# Tuning a nanobody against an archaeal kinase

The target is a non-specific serine/threonine protein kinase from the TACK group.

Target sequence: MWIVVLAFRERVEKKLHEEEKEYEIEQLMKEKRSEEYEVLEEVFDRSTLMVIYDFMNSGTIDRIYGVVKAGKESRVYWGKDKAGNELAIKIYLTVSAEFRKGMLKYIEGDPRFKNVKRDTRSLIFAWAQKEFKNLEQALAAKVRVPKPIAVRNNVLIMEFIGKNGIGAPSMKEQPPENPERIYKMLITYLKRLYQKAELVHGDLSEYNIMIWKGRPVLFDMSQAVPLSHPMADFLLNRDIANINRFFHRLGVKVLPPNEFHRVVTGIGSA

Starting nanobody, numbered sequentially: QVQLVESGGGLVQVGGSLRLSCVVSGSLFNLAALGWYRQAPGKRREMVADIGLLSSPDYAGSVKGRFTISRDNAKKTSYLQMNNVKPEDTGVYYCRLFAQGDYWGQGTQVTVSS

Predicted structure:
């Protein structure tokens, strides 16, 4: 009897807390049509709020602080889970006509995402799911990426690369102190990504690589495609060109593009 | 260009109340986490309170139940209501804003006298 009473009491207390949070949100929306409502809608739409609330109720997110990166198509927020681990909470907002066209090229050629509807909402959800899957595969291949934690609809939760809400700089913002070592590590990452994860990053550049604790971290895996994708080899060659251009400017004696490609793919090495 | 201006500091008697304000310029206030920190003489700067976008405020154990952080998005202002103040609350209080960077005010002195 006492165990059942305690379990019932805990369930009632949890439900009352959830109702109070919903009531607080409703009161904010009802009592005034004010700049506060416009700001909340500008930050999070209602469906996004419900996803975030579900994550907070489950304990996946304990706190959401402020924005870390604000772009036209997505924003990244700093948060924490119940254990105090820092989170990057990426929210896909909307798509421009040009971004939509680009998304379709990557999704339509990817067998992991067959039958995705072409409306904006479905594409955004598929894009978030695609990034989550790519992060999982890269991590399993021992490529340093933000650890994926959860994804639902347009909300992707992953490891925060940085400390106390301050993200690690990109290589563009802060070029590496030992560029020759970082270049060699990136060749190894692309090799693992290709040969073990069976992925091509597809948008690799100094803007999408952070340096954290002396190691490169590949950021923004959203465009990554499987090797079966029709664009895979074109994207790999573009990644190689971008990396070589950056490190050449830093004075590194880079591999010729065809040799870099051979190292990454293993083709012709036998 | 984010600027933070604290006000409301000064002398307060033990057991009294004081309200600190931090007015923030810039367009990112509504996307920001807000905080209040303090530094007592000879001590490190410590968190007093913070408040995010969709979470309950968090407080240092030493001020819980006595201090309240709040925000007024229309006025782009962060508040720290200090009630039942104690001598150990004496120090320089700094407001903090986090949005695409970490921003701090100049600080405002709070002195608790008996």
């Amino acid at each position: 009897m006492w165990i059942v009473v305690l379990a019932f009491r805990e369930r009632v207390e949890k439900k009352l807390h959830e109702e109070e949070k919903e009531y607080e949100i409703e009161q904010l929306m009802k009592e005034k049509r004010s700049e506060e409502y416009e700001v909340l809608e500008e930050v999070f739409d209602r469906s996004t709020l419900m996803v975030i609330y579900d994550f907070m109720n489950s304990g996946t997110i304990d706190r959401i602080y402020g924005v870390v990166k604000a772009g036209k198509e997505s924003r990244v927020y700093w948060g924490k889970d119940k254990a105090g681990n820092e989170l990057a909470i990426k929210i896909y907002l909307t798509v421009s006509a040009e971004f939509r066209k680009g998304m379709l090229k990557y999704i339509e050629g990817d067998p992991r995402f067959k039958n995705v509807k072409r409306d904006t909402r479905s594409l955004i959800f598929a894009w978030a799911q695609k990034e989550f899957k790519n992060l999982e595969q890269a991590l399993a291949a021992k490529v340093r990426v933000p650890k994926p934690i959860a994804v639902r609809n347009n909300v992707l939760i992953m490891e925060f690369i940085g400390k106390n809400g301050i993200g690690a700089p990109s290589m563009k913002e802060q070029p590496p102190e030992n560029p020759e070592r970082i270049y060699k590590m990136l060749i190894t990452y692309l090799k693992r990504l290709y040969q073990k994860a069976e992925l091509v990053h597809g948008d690799l550049s100094e803007y999408n690589i952070m340096i954290w604790k002396g190691r490169p971290v590949l950021f923004d895996m959203s465009q990554a495609v499987p090797l079966s994708h029709p664009m895979a080899d074109f994207l790999l060659n573009r990644d190689i060109a971008n990396i070589n251009r950056f490190f050449h400017r830093l004075g590194v004696k880079v591999l010729p593009p065809n040799e870099f490609h051979r190292v990454v793919t293993g083709i012709g090495s036998a | 260009q984010v600027q933070l201006v604290e006000s409301g500091g000064g002398l307060v008697q033990v057991g009294g109340s004081l309200r600190l304000s931090c007015v923030v310029s810039g367009s990112l206030f509504n996307l920001a986490a807000l905080g209040w920190y303090r530094q007592a003489p000879g001590k490190r700067r410590e968190m007093v309170a913070d408040i995010g976008l969709l979470s309950s405020p968090d407080y240092a154990g030493s001020v819980k139940g006595r201090f309240t952080i709040s925000r007024d998005n229309a006025k782009k202002t962060s508040y720290l209501q200090m009630n039942n103040v104690k001598p150990e609350d004496t120090g320089v209080y700094y407001c903090r804003l986090f949005a695409q960077g970490d921003y701090w005010g100049q600080g405002t002195q709070v002195t608790v006298s008996s």

All structures and effects on binding here are a model's predictions, not measurements.

## CDR2 and its neighbours

Problem. What would you expect from the binder swap S55V, in CDR2?

Solution. Expect weaker binding. Ser55 rests against the target's Arg63, and with valine the model finds no convincing complex. A branched, nonpolar side chain may fit poorly beside that charged residue.

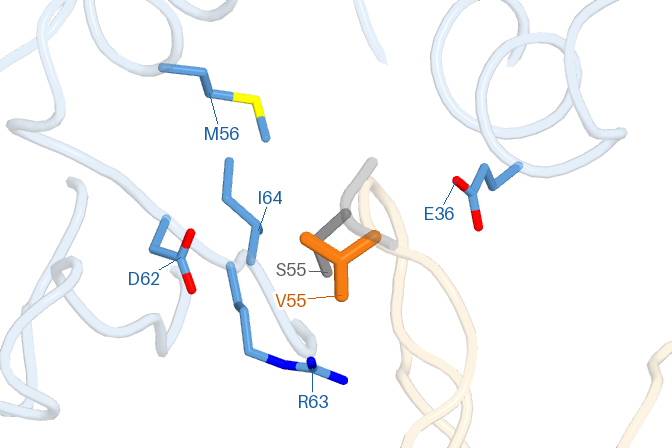
S55V near the target's Arg63 and Ile64, with the old side chain gray, the new one orange and target residues blue. Dashes in these pictures mark polar contacts in a single prediction; some don't hold up in repeat predictions, and the text doesn't count them.

Problem. Does a candidate with N30F in CDR1 and G52K, L53I and D58S in CDR2 hold on more tightly?

Solution. Seemingly not; its predicted grip loosens, and its placement is uncertain. Serine cannot keep Asp58's salt bridge to the target's Arg63, and lysine adds bulk near the target's Ile64 and Tyr65. Either could contribute.

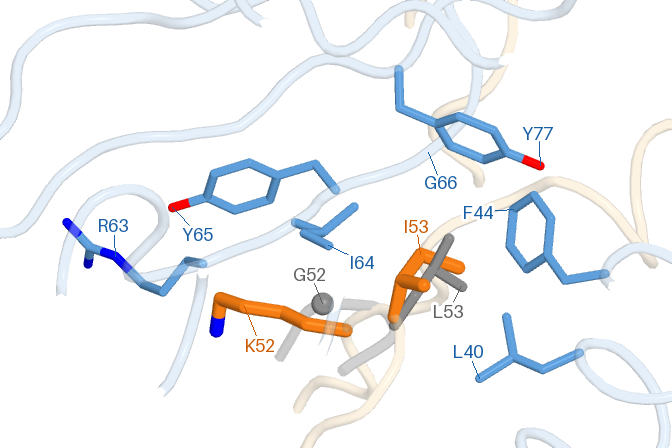
L53I and G52K near the target's Phe44, Ile64 and Tyr65.

Problem. Would L53Y and L54A in CDR2, with R96M and D102V in CDR3, mature affinity?

Solution. No, predicted affinity erodes sharply, and no reliable complex emerges. Both leucines lie against the target's Phe44. Enlarging one and shrinking the other may spoil that hydrophobic fit, though the CDR3 swaps could also matter.

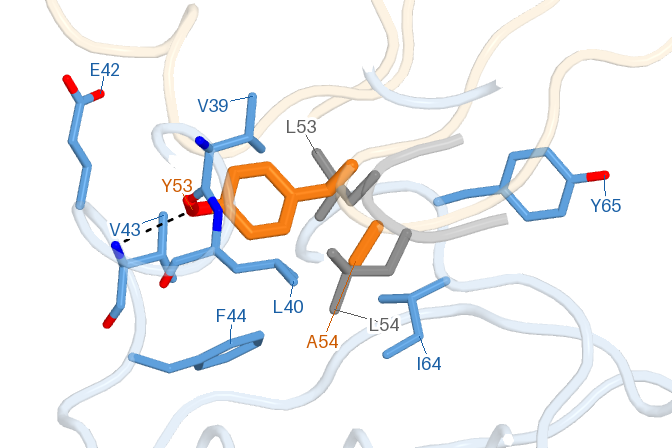
L53Y and L54A near the target's Val43, Phe44 and Tyr65.

## The loops around the target's Tyr65 and Trp78

Problem. What would you expect from F98N, in CDR3?

Solution. Expect stronger binding. Phe98 presses on the target's Gly66, Val68, Trp78 and Gly165, whereas asparagine only grazes this area. Meanwhile, binder Leu53 and Leu54 gain backbone hydrogen bonds to the target's Tyr65 and Ile64, respectively. Removing the ring may let CDR2 settle against that strand. This candidate becomes the baseline, the design that further swaps build on.

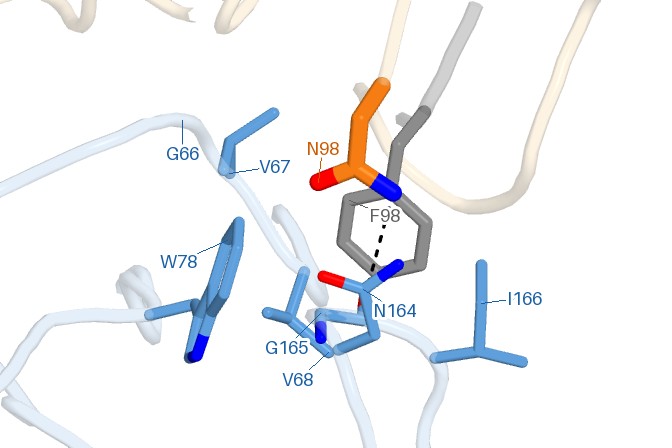
F98N near the target's Gly66, Trp78 and Gly165.

Problem. Does the CDR2 variant S56P hold on more tightly?

Solution. Seemingly not; its predicted grip stays similar. Proline keeps serine's backbone hydrogen bond to the target's Arg63 and adds some packing there, to no clear benefit. The baseline keeps serine.

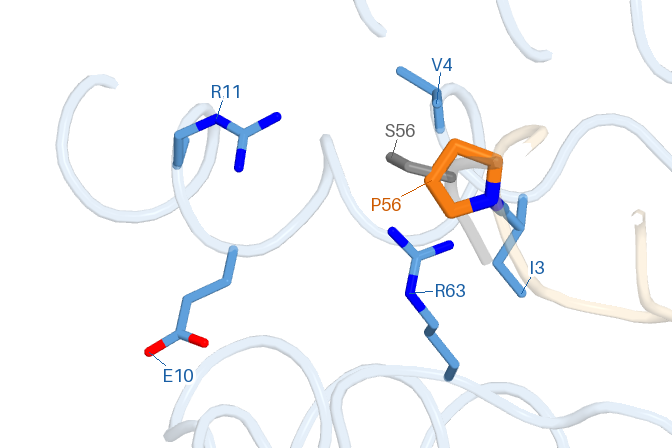
S56P near the target's Arg63.

Problem. Would D50F and L53I, both in CDR2, mature affinity?

Solution. Yes, predicted affinity improves. Asp50 lies against the target's Tyr65, and phenylalanine also reaches its Trp78, plausibly suiting these aromatic neighbours better than a charge. Ile53 keeps both backbone bonds and trades contact with the target's Gly66 for Phe44 and Ile64. Neither swap can take sole credit, and both enter the baseline.

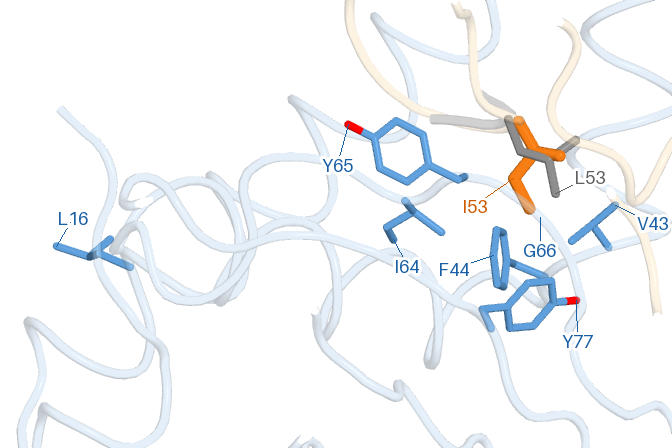
L53I near the target's Phe44, Ile64, Tyr65 and Tyr77.

Problem. What would you expect from A33L, in CDR1?

Solution. Expect weaker binding. Leucine extends alanine's contact with the target's Tyr65 to Trp78. However, binder Phe50 loses Trp78, Ile53 stops packing on Tyr65, and Asp58 loses its hydrogen bond to Tyr65. With this set of neighbours, leucine seems to displace more than it adds.

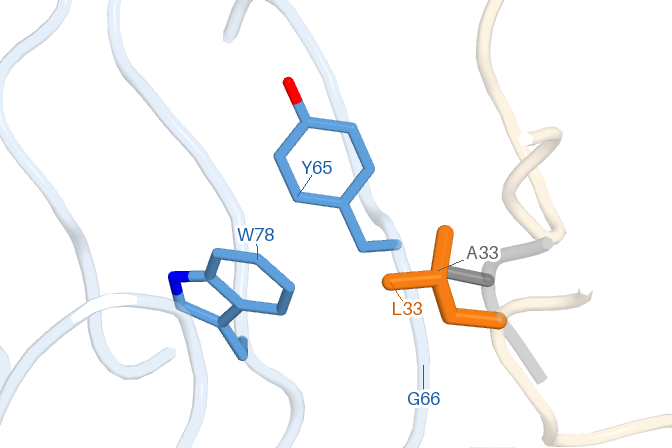
A33L near the target's Tyr65, Gly66 and Trp78.

Problem. Does a candidate with A32T, F50Y, I53N and D102K, spanning all three loops, hold on more tightly?

Solution. Seemingly not; its predicted grip loosens greatly, with no dependable placement. Among other changes, polar asparagine replaces Ile53 amid the target's Phe44, Ile64, Tyr65 and Tyr77, a largely hydrophobic patch that probably suits it poorly.

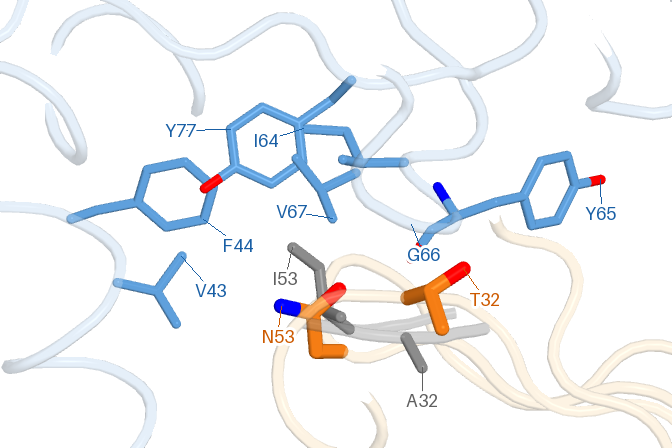
I53N and A32T, overlaid on the baseline's pose, near the target's Phe44, Tyr65 and Gly66.

Problem. Would A33E in CDR1, D58Y in CDR2, and R96Y and A99Y in CDR3 mature affinity?

Solution. No, predicted affinity falls steeply, and the model cannot settle on a complex. Glu33 brings a charge toward the target's Tyr65, while the tyrosines replace Asp58's salt bridge and Arg96's hydrogen bond to the target's Asn164 backbone. Their separate costs are unknown.

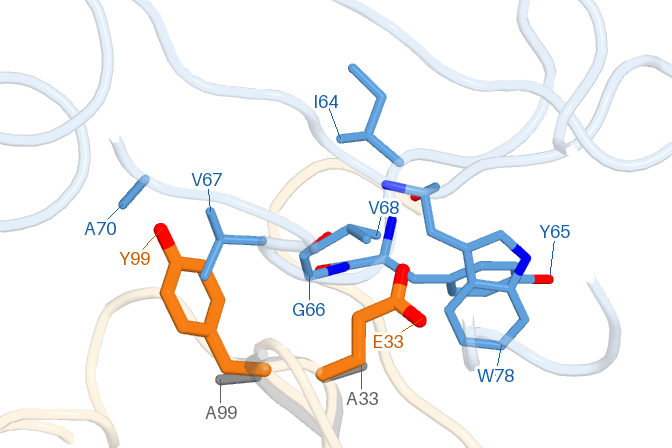
A99Y and A33E, overlaid on the baseline's pose, near the target's Tyr65, Val67 and Trp78.

Problem. What would you expect from N30F and A99G, combined with the CDR2 reversions F50D and I53L?

Solution. Expect much weaker binding. The binder shifts, and Phe30 meets the target's Trp2 and Glu36, whereas Asn30 touched Val39. Binder position 50 loses the target's Trp78, position 53 loses its backbone bond to Tyr65, and Leu31 stops packing on Val43, Val67 and Arg75. The new contacts apparently cannot compensate.

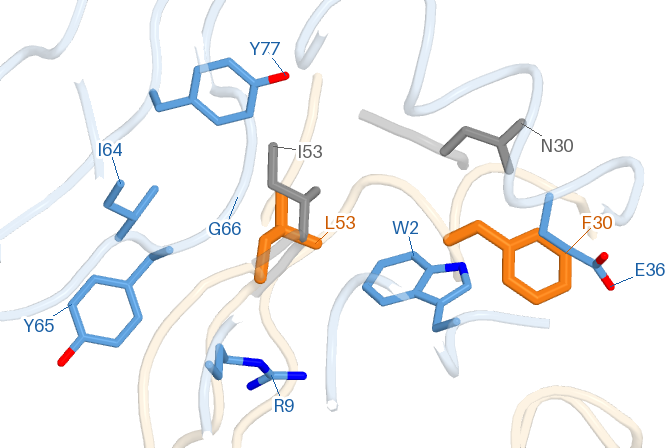
I53L and N30F near the target's Trp2, Glu36 and Tyr65.

## Along the target's strand from Arg63 to Ala70

Problem. Does the CDR2 variant with G52K and S55G hold on more tightly?

Solution. Seemingly not; its predicted grip is far looser, with no trustworthy binding position. Gly52 skims the target's Ile64 and Tyr65, where lysine may lack room, and Gly55 has no side chain to offer the target's Arg63. Both candidates with G52K fare badly, but neither isolates it.

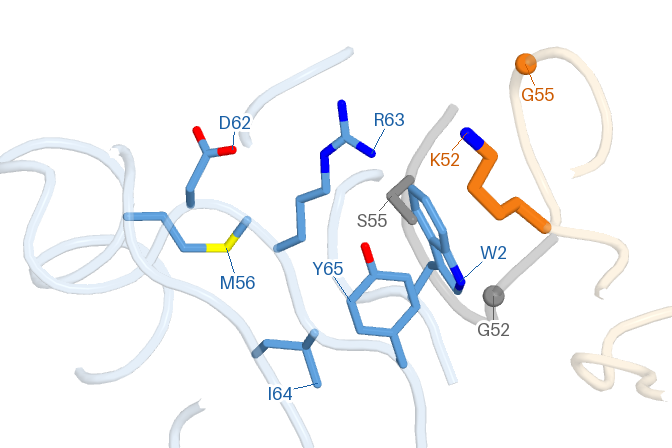
G52K and S55G near the target's Arg63, Ile64 and Tyr65.

Problem. Would R96E and A99T, in CDR3, mature affinity?

Solution. No, predicted affinity drops sharply. Thr99 gains a hydrogen bond to the backbone of the target's Val67, which alanine only brushes. Glu96, though, loses arginine's bond to the target's Asn164 and finds no lasting partner. The charge reversal may matter, but these contacts hardly explain so large a drop.

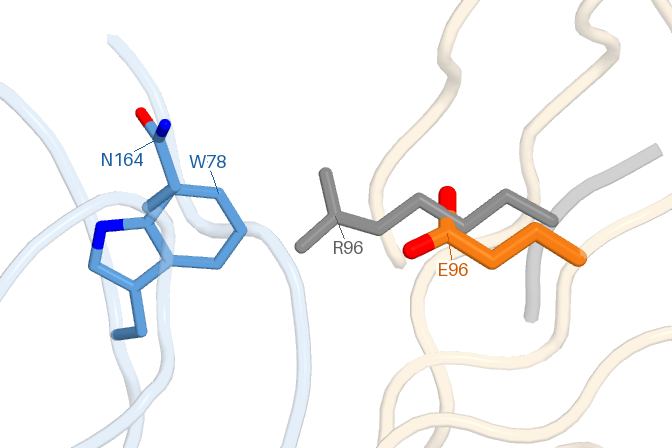
R96E near the target's Trp78 and Asn164.

Problem. What would you expect from N30I in CDR1, with the reversions F50D, I53L and N98F?

Solution. Expect much weaker binding. Phe98 regains its broad contacts, but the binder shifts. Asp50 has no steady partner, Leu53 loses the backbone bond to the target's Tyr65, and Ile30 only grazes the target's Val39. Undoing the earlier gains probably accounts for much of the loss.

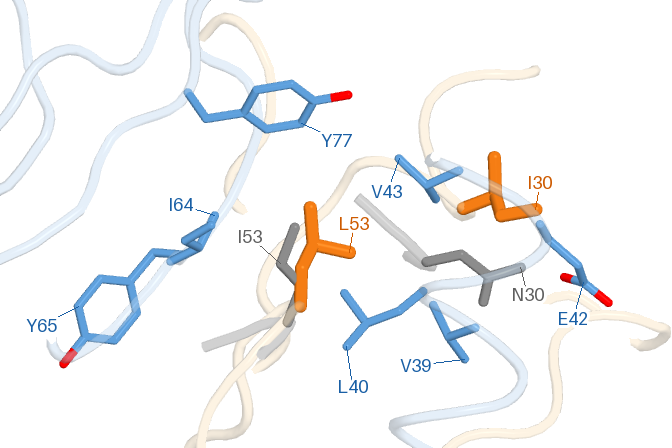
I53L and N30I near the target's Val39, Ile64 and Tyr65.

Problem. Does S56P tighten the grip now that the baseline has Phe50 and Ile53?

Solution. Seemingly not; the predicted grip again stays similar, and serine remains. Both residues bond to the target's Arg63 through their backbone, which may explain why the side chain matters little.

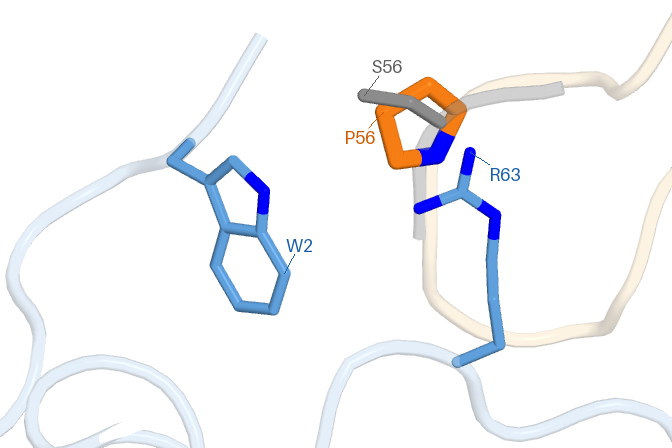
S56P near the target's Trp2 and Arg63.

Problem. Would N30I, D58A, Q100Y and D102G, across all three loops, mature affinity?

Solution. No, predicted affinity erodes badly, leaving no credible complex. Gln100 bonds to the backbone of the target's Val67 and Ala70 and lies along Val68 and Lys69, a fit tyrosine may not reproduce. The swaps also remove Asp58's salt bridge and the Asp102 side chain beside the target's Ile166, so the cause is uncertain.

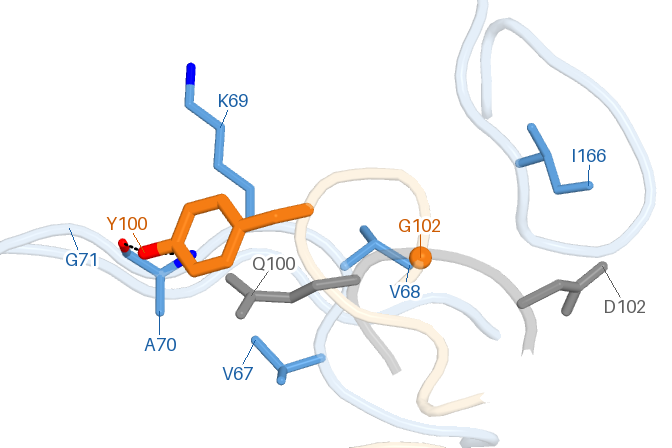
Q100Y and D102G near the target's Val67, Lys69, Ala70 and Ile166.

Problem. What would you expect from A32F, in CDR1?

Solution. Expect much weaker binding. Ala32 lightly touches the target's Tyr65 and Gly66, and with phenylalanine the model cannot place the binder reliably. A large ring probably has no room so close to the strand.

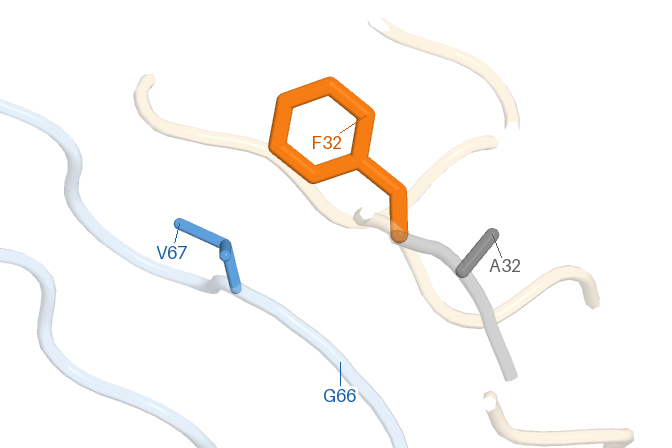
A32F near the target's Gly66 and Val67.

Problem. Does a candidate with A33L, S56P, D58E and N98L, across all three loops, hold on more tightly?

Solution. Seemingly yes; its predicted grip is firmer, and all four swaps are kept. Leu33 reaches the target's Trp78, and Leu98 adds Gly165 to asparagine's contact with Trp78. Pro56 trades its backbone bond to the target's Arg63 for packing. Binder Phe50 again loses Trp78, and Arg96 loses its bond to Asn164.

Unlike with A33L alone, binder position 58 keeps its hydrogen bond to the target's Tyr65, along with the salt bridge. The longer glutamate may accommodate Leu33, though no candidate tests that pair alone.

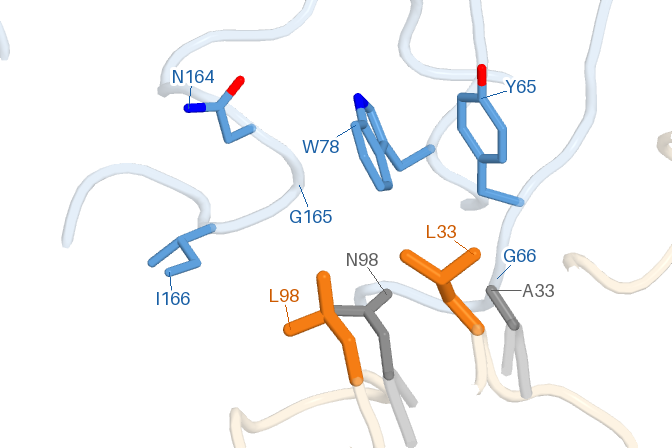
N98L and A33L near the target's Tyr65, Trp78 and Gly165.

## What this target wants from a binder

The best design carries A33L, D50F, L53I, S56P, D58E and F98L. It is predicted to bind far better than the starting nanobody, with a confidently modelled interface.

Final sequence: QVQLVESGGGLVQVGGSLRLSCVVSGSLFNLALLGWYRQAPGKRREMVAFIGILSPPEYAGSVKGRFTISRDNAKKTSYLQMNNVKPEDTGVYYCRLLAQGDYWGQGTQVTVSS

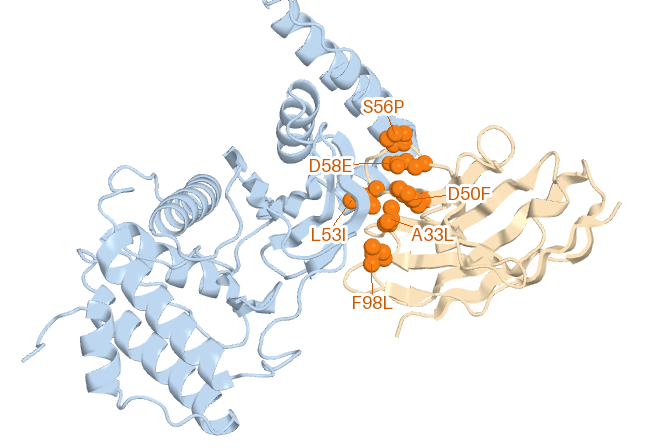
The final complex, with the target pale blue, the binder pale orange and side chains changed from the start as orange spheres.

The predictions favor a binder that lies close along the target's strand from Arg63 to Ala70, held by backbone hydrogen bonds from binder Leu31, Ile53, Leu54 and Gln100. Around these bonds, they favor aliphatic side chains at binder positions 31, 53 and 54, phenylalanine at 50 against the target's Tyr65, and an acid at 58 facing its Arg63. Beside the target's Trp78, binder position 98 does better with asparagine or leucine than in the designs with phenylalanine. Leucine at 33 succeeds only alongside other swaps, and 56 accepts serine or proline.

The predictions argue against a large ring at binder position 32 and valine at 55. Less certainly, since these swaps come in groups, they disfavor lysine at 52, a polar residue at 53, an acid at 96 and removing the acid at 58. Extra contacts at one position seem worthwhile only when the neighbouring residues keep their hold on the strand.